Designing an antibody against an ANR family transcriptional regulator

Our target is an ANR family transcriptional regulator from Budvicia aquatica, or possibly one domain of it: MMSQRVLTWSGSNYSELARVAAEKERAHDWVEAITQWEQAAYMAKFPENRAWATARAEACRHRCAQTRRGLT

We start from this antibody Fv, numbered sequentially along each chain: VH: EVQLVESGGGVVQPGRSLRLSCAASGFIFFVSSMHWVRQAPGKGPEWVAVIQLNPSNKHSADSVKGRFTISRDNSFNTLYLQMNSLGPEDTAVYYCARFELAIGPNRNGKDGHFWGQGTLVTVSS VL: QSVLTQPPSVSGAPGQRVTISCTGSSSNSLSGGRVHWYQQLPGRAPKLLIFDDDNRPSGVPDRFSGSKSGTSASLAITGLQTEDEAYYYCQSRDVSPYRWVFGGGTKVTVL

This is the structural model for those sequences.
């Protein structure tokens, strides 16, 4: 059973980090989604994955800001 | 145009305290990890502390652990560094900074890594 | 504290190529991380020059380039110009313990 705690990047690869990030994003857990996407981007070996993960982190930042201001 | 403006530096005696402030603008502050970095005269930069966007996630360098506390006020887009028990080894220019773990090849780096101009702290008798 | 090792200085004549190494340590080998490079002019804050090993921010001339291989990263300056005389620092992050680390810096002198 998977914990709801943030995975550490120690011992994790891009695919695991990105999957968790996407789950947090779909759940609108923006702070954790941003954290996990940044960790995925850091661990990414391929430029395409790094570009994707950084773009998702930024999208989550904007969504989080819109939610805080009530502009969803 | 990201701006980070530090203040609160000055000359203090050993053993005293100072609180530094950093006013932030031009980016979404409350979802950004924020850092303090210092640079002693004639030396390279030394990372001091981070406060992440989840504010319970804080880390600091061993050299300042227990003496310095990083904090933030997201309502006023302000980062703080409380510095207690200051010694001569703490003399440095202190920079407020925004760092990301990775920026990505499709982004301009200025959006992910940015420094203020610094505030000087001198610990001297 | 410098965890990353850089030569203290390098020099070159105008138009030449210089390189600056940044070597990891047992606590930060660089192979699993991202390396950033900064240029610092006297009296100024460091300015991001290269990010994520080999990417240039807009406004940085293409004569600056970065690379990383194994436990070492390198900054190259081709077509060296007098305004390139500055201090250069590499930066990376340790995974455990969590901390950001810098190299000790390299003074580039243009002869």
């Amino acid at each position: 059973m998977m914990s709801q705690r943030v995975l550490t990047w120690s011992g994790s690869n891009y695919s695991e980090l990105a999957r968790v990030a996407a789950e947090k994003e779909r759940a609108h857990d923006w702070v954790e989604a941003i954290t996990q996407w940044e960790q995925a981007a850091y661990m990414a070996k391929f430029p395409e994955n790094r570009a994707w993960a950084t773009a998702r982190a930024e999208a989550c930042r904007h969504r989080c800001a819109q939610t805080r201001r009530g502009l969803t | 145009e990201v701006q980070l403006v530090e203040s609160g530096g000055g000359v203090v005696q050993p053993g005293r305290s100072l609180r530094l402030s950093c006013a932030a603008s031009g980016f979404i502050f409350f979802v950004s990890s924020m850092h303090w970095v210092r640079q002693a005269p004639g030396k390279g930069p030394e990372w001091v502390a981070v406060i992440q966007l989840n504010p319970s996630n804080k880390h600091s360098a061993d050299s300042v652990k227990g003496r310095f506390t990083i904090s933030r006020d997201n309502s006023f887009n302000t980062l703080y560094l409380q510095m207690n028990s200051l010694g001569p080894e703490d003399t440095a220019v202190y920079y407020c900074a925004r760092f990301e773990l990775a920026i990505g090849p499709n982004r301009n780096g200025k959006d992910g890594h940015f420094w203020g101009q610094g505030t000087l702290v001198t610990v001297s008798s | 504290q410098s965890v990353l090792t850089q030569p203290p200085s390098v020099s070159g004549a105008p138009g030449q190529r210089v390189t600056i190494s940044c070597t990891g340590s047992s606590s930060n080998s660089l192979s699993g991380g991202r390396v950033h490079w900064y240029q610092q002019l006297p009296g100024r804050a460091p300015k991001l020059l290269i990010f994520d090993d080999d990417n240039r921010p807009s406004g940085v001339p293409d004569r600056f380039s970065g690379s990383k291989s194994g436990t070492s990263a390198s900054l190259a300056i081709t077509g060296l110009q007098t305004e390139d005389e500055a201090y250069y620092y590499c930066q990376s992050r340790d995974v455990s313990p969590y901390r950001w680390v810098f190299g000790g810096g390299t003074k580039v002198t243009v002869l």

The structures and the effects of each mutation all come from computer predictions, not from measurements.

We begin with light-chain Leu30 to Ile, in CDR-L1, where the leucine makes no lasting contact with the target. Judged against the starting design, our first template, this mutation makes essentially no difference to predicted binding. The isoleucine also stays clear of the target, so the interface presumably has little to respond to. We keep the template.

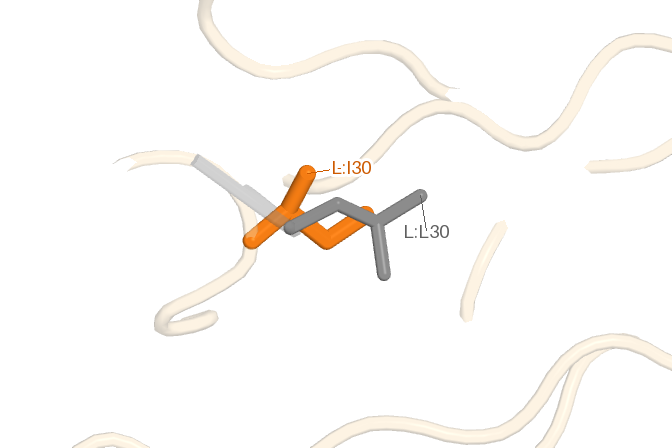
Light-chain Leu30 to Ile, with the old side chain in gray and the new one in orange; target residues are blue in these close-ups, but none is near enough to appear here. The close-ups each come from a single predicted structure, whose polar contacts are dashed; only those that persist from model to model count as bonds in the text.

Now take heavy-chain Leu53 to Ala. This CDR-H2 leucine rests against Val31 and Ile34, a hydrophobic patch on a target helix. With alanine in its place, binding is predicted to be reduced. The complex cannot be placed with confidence, so we have no new contacts to read. A lone methyl group is probably too short to cover the patch, and we leave this variant behind.

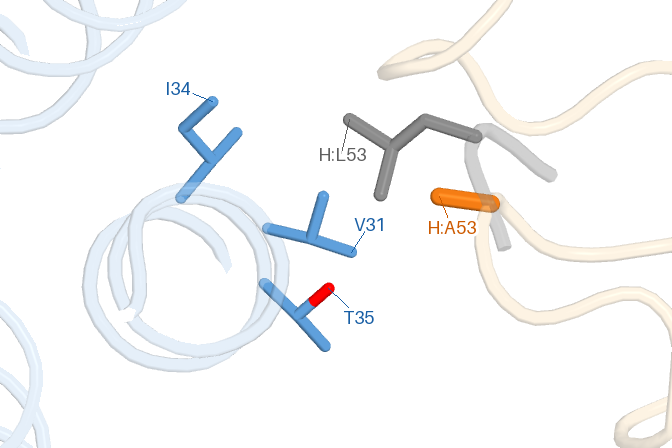
Heavy-chain Leu53 to Ala, with the target's Val31, Ile34 and Thr35.

At the same position, consider heavy-chain Leu53 to Phe, again replacing the leucine that meets the target's Val31 and Ile34. Introducing phenylalanine increases the predicted affinity. The ring touches the same residues, and its broader face probably covers them more fully. Together with the alanine result, this suggests that the patch rewards hydrophobic bulk. Elsewhere, light-chain Asp52 gains a salt bridge to the target's Arg50, while heavy-chain Val31 loses touch with Cys64. This variant becomes the template.

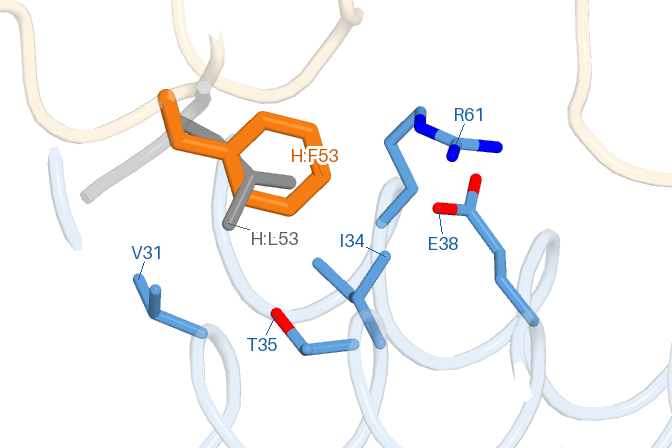
Heavy-chain Leu53 to Phe, with the target's Val31, Ile34, Thr35, Glu38 and Arg61.

Next is heavy-chain Ser32 to Tyr, in CDR-H1, where the serine only grazes the target's Arg61. Following this mutation, the modelled complex is about as stable as before. The tyrosine lies against Arg61 and forms a hydrogen bond with the target's Glu58. However, heavy-chain Ile28 comes away from Arg61, and heavy-chain Val31 trades the target's Ile34 for Cys64. The gains and losses may simply cancel, and we stay with serine.

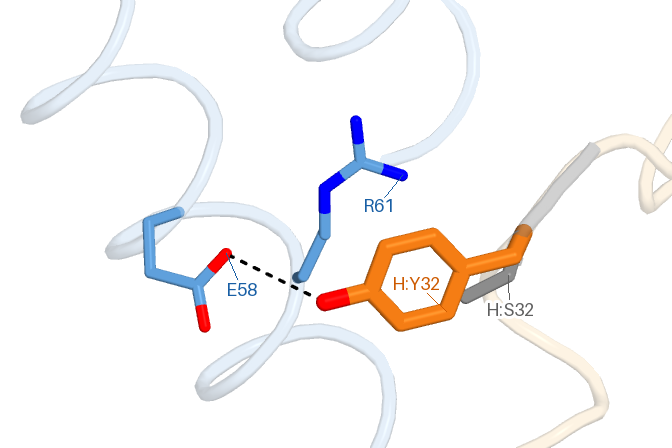
Heavy-chain Ser32 to Tyr, with the target's Glu58 and Arg61.

In CDR-L3 we make two mutations together, light-chain Arg93 to Phe and Val95 to Ile. The arginine lies against the target's Tyr42, and the valine has no consistent partner. This variant's predicted grip on the target is tighter than before. Phe93 contacts both Trp9 and Tyr42 of the target, and Ile95 reaches Trp9, Ser10 and Tyr42. Around them, heavy-chain Leu101 picks up Trp9 while letting go of Glu38, and the backbone of light-chain Gly32 gains a hydrogen bond to Tyr42.

The likely explanation is that nonpolar side chains suit these aromatic target residues and gather into a hydrophobic cluster around them. We cannot divide the credit between the two mutations, and both go into the template.

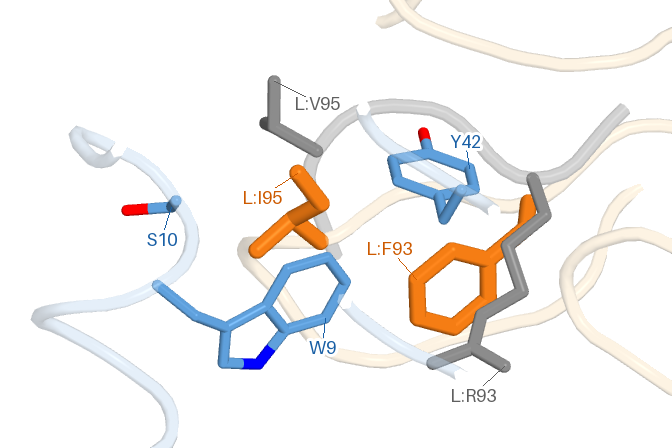
Light-chain Arg93 to Phe and Val95 to Ile, with the old binder laid onto the new pose and the target's Trp9, Ser10 and Tyr42 drawn.

We turn to CDR-H3 and heavy-chain Gly104 to Leu. The glycine just brushes the target's Arg50 and Thr54. Compared with the template, the mutation confers diminished binding in the prediction. The leucine does reach the target's Thr54 and Glu58, but heavy-chain Ile28, in another loop, loses Arg61 and His62. Perhaps the bulk nudges the antibody out of position, or perhaps this loop needs the backbone freedom of glycine. Either way, Gly104 stays.

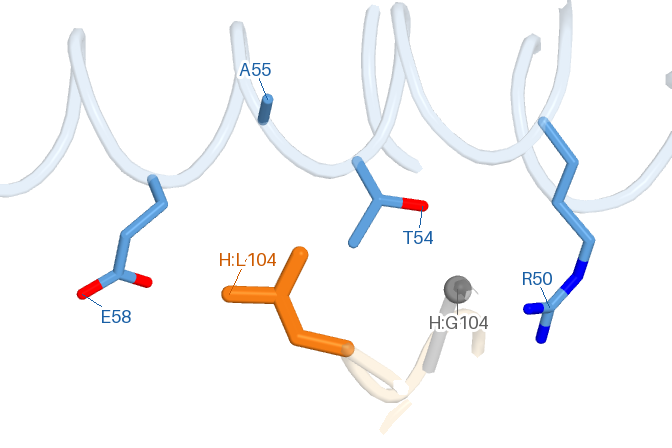
Heavy-chain Gly104 to Leu, with the target's Arg50, Thr54, Ala55 and Glu58.

Back in CDR-H1, we have heavy-chain Val31 to Gln. The valine sits against the target's Ile34 and Arg61, and its backbone makes a hydrogen bond to that arginine. With glutamine here, predicted binding is sharply reduced. The glutamine adds a hydrogen bond to the backbone of Arg61, but it no longer touches Ile34. The antibody shifts on the target, and heavy-chain Ile28 loses Arg61, His62 and Ala65. A compact, nonpolar side chain seems to help seat this loop in a way that an extra hydrogen bond cannot replace. We retain the valine.

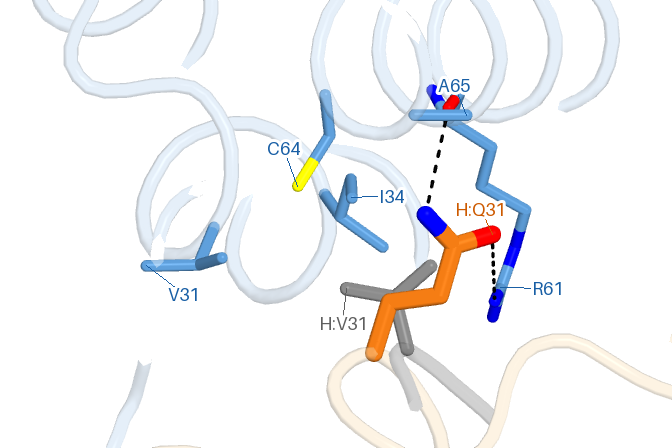
Heavy-chain Val31 to Gln, with the target's Val31, Ile34, Arg61, Cys64 and Ala65.

Now we pair heavy-chain Phe30 to Glu with light-chain Phe93 to Asn. The first ring lies across the target's Cys64, Ala65 and Arg68, and the second against Trp9 and Tyr42. Introducing this pair lowers the expected affinity. Glu30 hardly reaches Arg68, despite their opposite charges. Asn93 stays against Tyr42 and forms a hydrogen bond with it, but gives up Trp9, and light-chain Ile95 slips off Trp9 and Ser10. Lost packing at either site could be responsible, and the template keeps both rings.

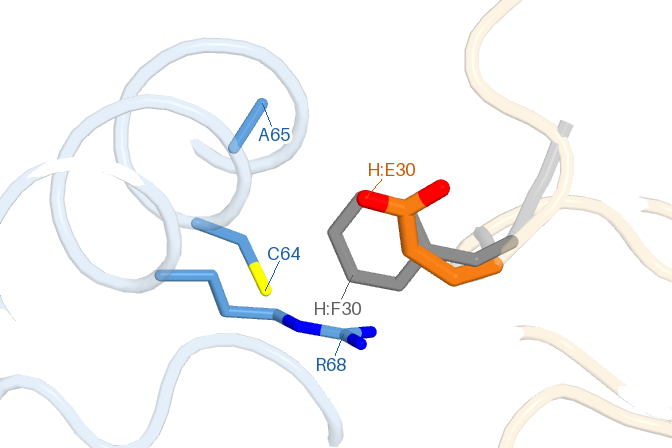
Heavy-chain Phe30 to Glu, with the target's Cys64, Ala65 and Arg68.

Consider heavy-chain Leu101 to Met, in CDR-H3, where the leucine nestles against the target's Trp9 and Tyr42. After this mutation, the complex is computed to be about equally stable. Methionine keeps those partners and extends to Glu38 and Gln39, while light-chain Gly32 loses its hydrogen bond to Tyr42. The two side chains are similar in size and hydrophobicity, so they probably do much the same job. We continue with leucine.

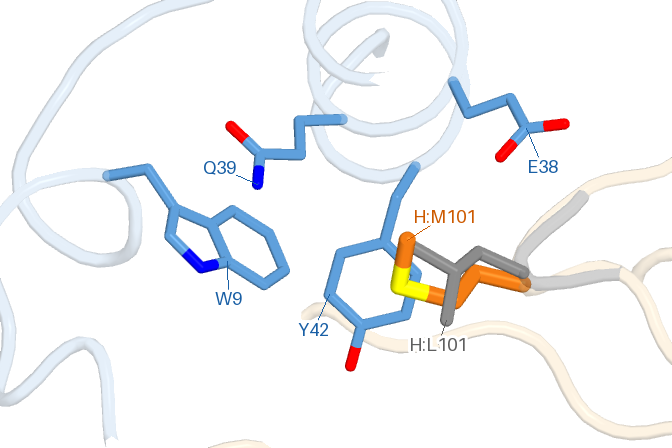
Heavy-chain Leu101 to Met, with the target's Trp9, Glu38, Gln39 and Tyr42.

One position earlier is heavy-chain Glu100 to Leu. The glutamate forms a salt bridge with the target's Arg61, but it also sits near the negative charges of Glu38 and Glu58. The leucine variant is predicted to hold the target more tightly than the template does. Leucine only skims Glu38 and Arg61, and no other contacts change, so new packing is an unlikely explanation. More plausibly, repulsion from the acidic neighbors cost more than the salt bridge repaid. A salt bridge has to be weighed with all the charges around it. We carry Leu100 forward.

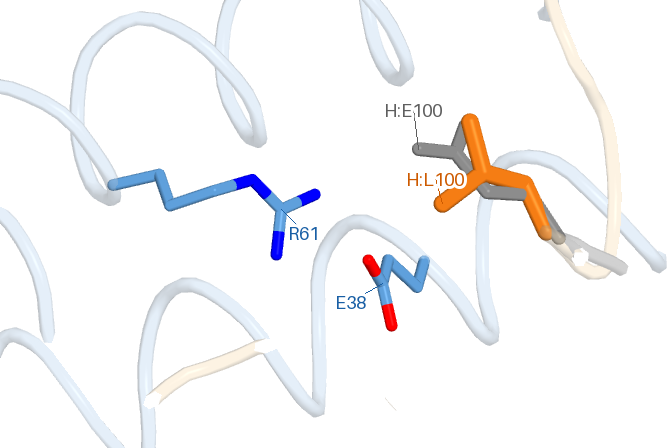
Heavy-chain Glu100 to Leu, with the target's Glu38 and Arg61.

We return to the ring that covers the target's Cys64, Ala65 and Arg68, with heavy-chain Phe30 to His. Judged against the template, this confers no clear change in modelled binding. Histidine gives up Cys64 and Ala65, but lies against Arg68 and forms a hydrogen bond with it. The backbone of heavy-chain Asn74, in the framework, also bonds to that arginine. These polar contacts appear to offset the lost packing, and the template is unchanged.

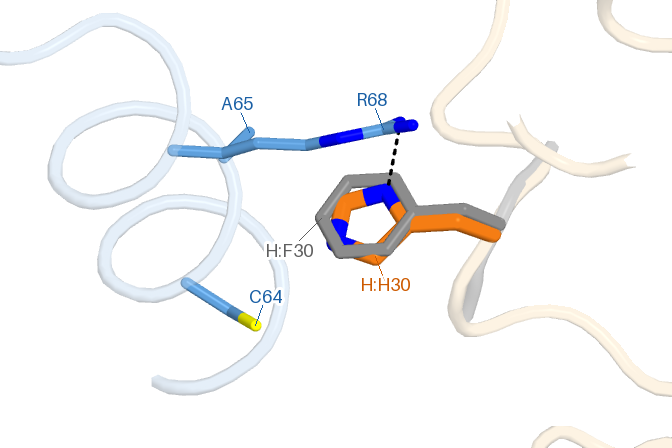
Heavy-chain Phe30 to His, with the target's Cys64, Ala65 and Arg68.

Now combine heavy-chain Phe30 to His with heavy-chain Gly104 to Leu. In the template, the phenylalanine still spans the target's Cys64, Ala65 and Arg68, and the glycine lightly touches Thr54. With both mutations applied, binding is expected to weaken. His30 engages Arg68 as before. Leu104 presses against the target's Thr54, Ala55 and Glu58, while heavy-chain Ala102 leaves Ala41 and Arg50 for Thr54. Since histidine alone is neutral and leucine alone is unfavorable on the previous template, Leu104 is the likelier cause. We take neither.

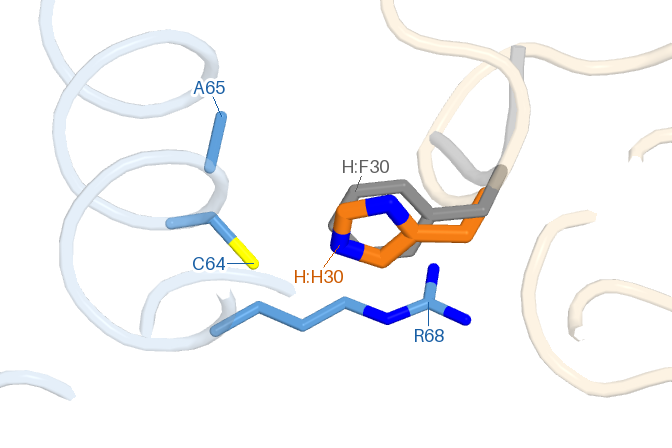
Heavy-chain Phe30 to His, as it sits in the double variant, with the target's Cys64, Ala65 and Arg68.

In CDR-H2 we try heavy-chain Lys58 to Tyr and His59 to Lys. Neither original residue makes regular contact with the target. Introducing them leaves the predicted affinity about where it was. Tyr58 meets the target's Met2 and Ser3, with a hydrogen bond to the Ser3 backbone, and Lys59 and heavy-chain Gln52 both touch Val6. Light-chain Ile95, meanwhile, loses Ser10. The new partners lie at the target's N-terminus, which may be too mobile to offer much purchase. The template stands.

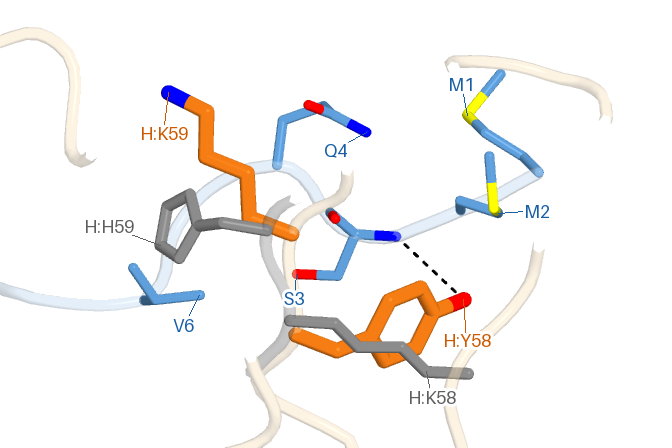
Heavy-chain Lys58 to Tyr and His59 to Lys, with the target's Met1, Met2, Ser3, Gln4 and Val6.

Next we pair heavy-chain Leu101 to Val with light-chain Asp52 to Ser. In this template the leucine contacts the target's Trp9, Glu38, Gln39 and Tyr42, and the aspartate, in CDR-L2, is at the edge of contact with Arg50. Following these mutations, the modelled complex is far less stable. Val101 keeps only Tyr42, Ser52 has no lasting partner, and the antibody shifts position. Valine is probably too short for a site that accepts leucine and methionine, though removing a negative charge near Arg50 may also contribute. We set both aside.

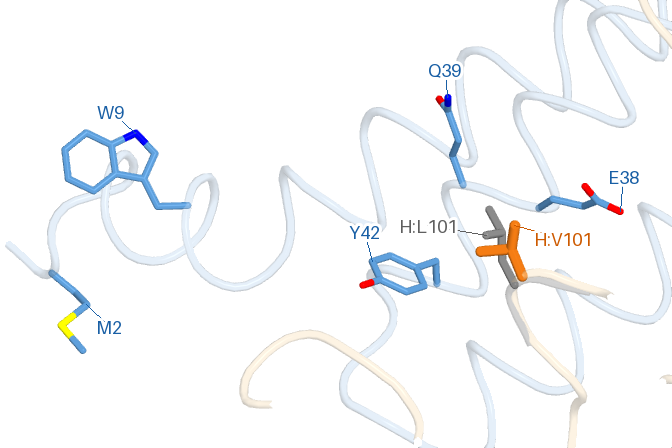
Heavy-chain Leu101 to Val, with the target's Met2, Trp9, Glu38, Gln39 and Tyr42.

Now take heavy-chain Ser32 to Gln with light-chain Gly33 to Ile, in CDR-L1. The serine makes only glancing contact with the target's Arg61, as the glycine does with Tyr42. This variant's computed grip is much looser than before. Gln32 still only grazes Arg61, and Ile33 now leans on Tyr42. Heavy-chain Ile28 loses the target's Arg61 and His62, and heavy-chain Val31 loses Ile34. Tyrosine at heavy-chain position 32 causes similar losses without a penalty, so the contacts do not fully explain the drop. Replacing the glycine may strain its loop, but neither mutation is tested alone, and neither is kept.

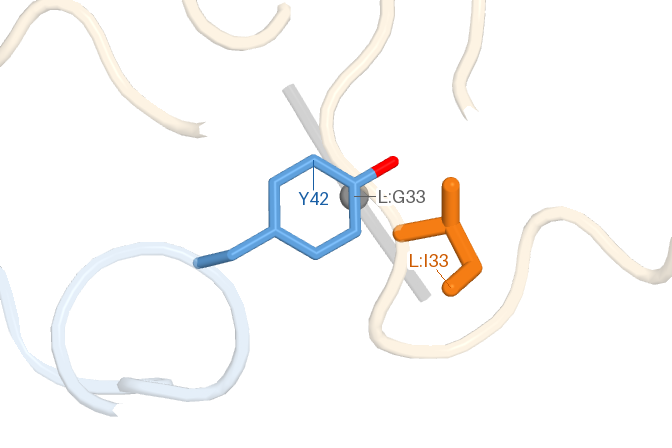
Light-chain Gly33 to Ile, with the target's Tyr42.

Our best design therefore carries heavy-chain Leu53 to Phe and Glu100 to Leu, with light-chain Arg93 to Phe and Val95 to Ile. It is predicted to bind far better than the starting design, and its interface is modelled with confidence.

Here is its sequence: VH: EVQLVESGGGVVQPGRSLRLSCAASGFIFFVSSMHWVRQAPGKGPEWVAVIQFNPSNKHSADSVKGRFTISRDNSFNTLYLQMNSLGPEDTAVYYCARFLLAIGPNRNGKDGHFWGQGTLVTVSS VL: QSVLTQPPSVSGAPGQRVTISCTGSSSNSLSGGRVHWYQQLPGRAPKLLIFDDDNRPSGVPDRFSGSKSGTSASLAITGLQTEDEAYYYCQSFDISPYRWVFGGGTKVTVL

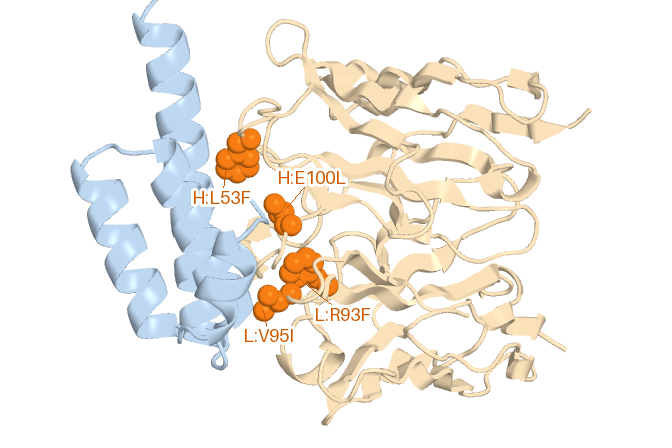
The whole final complex, with the target in pale blue, the antibody in pale orange and the side chains that differ from the start as orange spheres.

So what does this target want? Around its Trp9 and Tyr42, the predictions favor a hydrophobic cluster: leucine or methionine at heavy-chain position 101, with light-chain Phe93 and Ile95. At the target's Ile34, they favor a large nonpolar side chain at heavy-chain position 53 and a compact one at 31, where the backbone also bonds to Arg61. Heavy-chain Ile28 and a ring at position 30, phenylalanine or histidine, cover the helix from Arg61 to Arg68. Near the target's Glu38 and Glu58, they prefer uncharged leucine to glutamate at heavy-chain position 100, even at the price of a salt bridge.

On the heavy chain, the predictions argue against shrinking position 53, putting a long polar residue at 31, or adding bulk at Gly104. With less certainty, because these come from paired mutations, they also discourage shortening heavy-chain Leu101, replacing light-chain Gly33, or trading the rings at heavy-chain 30 and light-chain 93 for glutamate and asparagine. Reaching the target's N-terminus brings no predicted gain. What they favor overall is well-fitted hydrophobic packing, with no like charge beside the target's glutamates.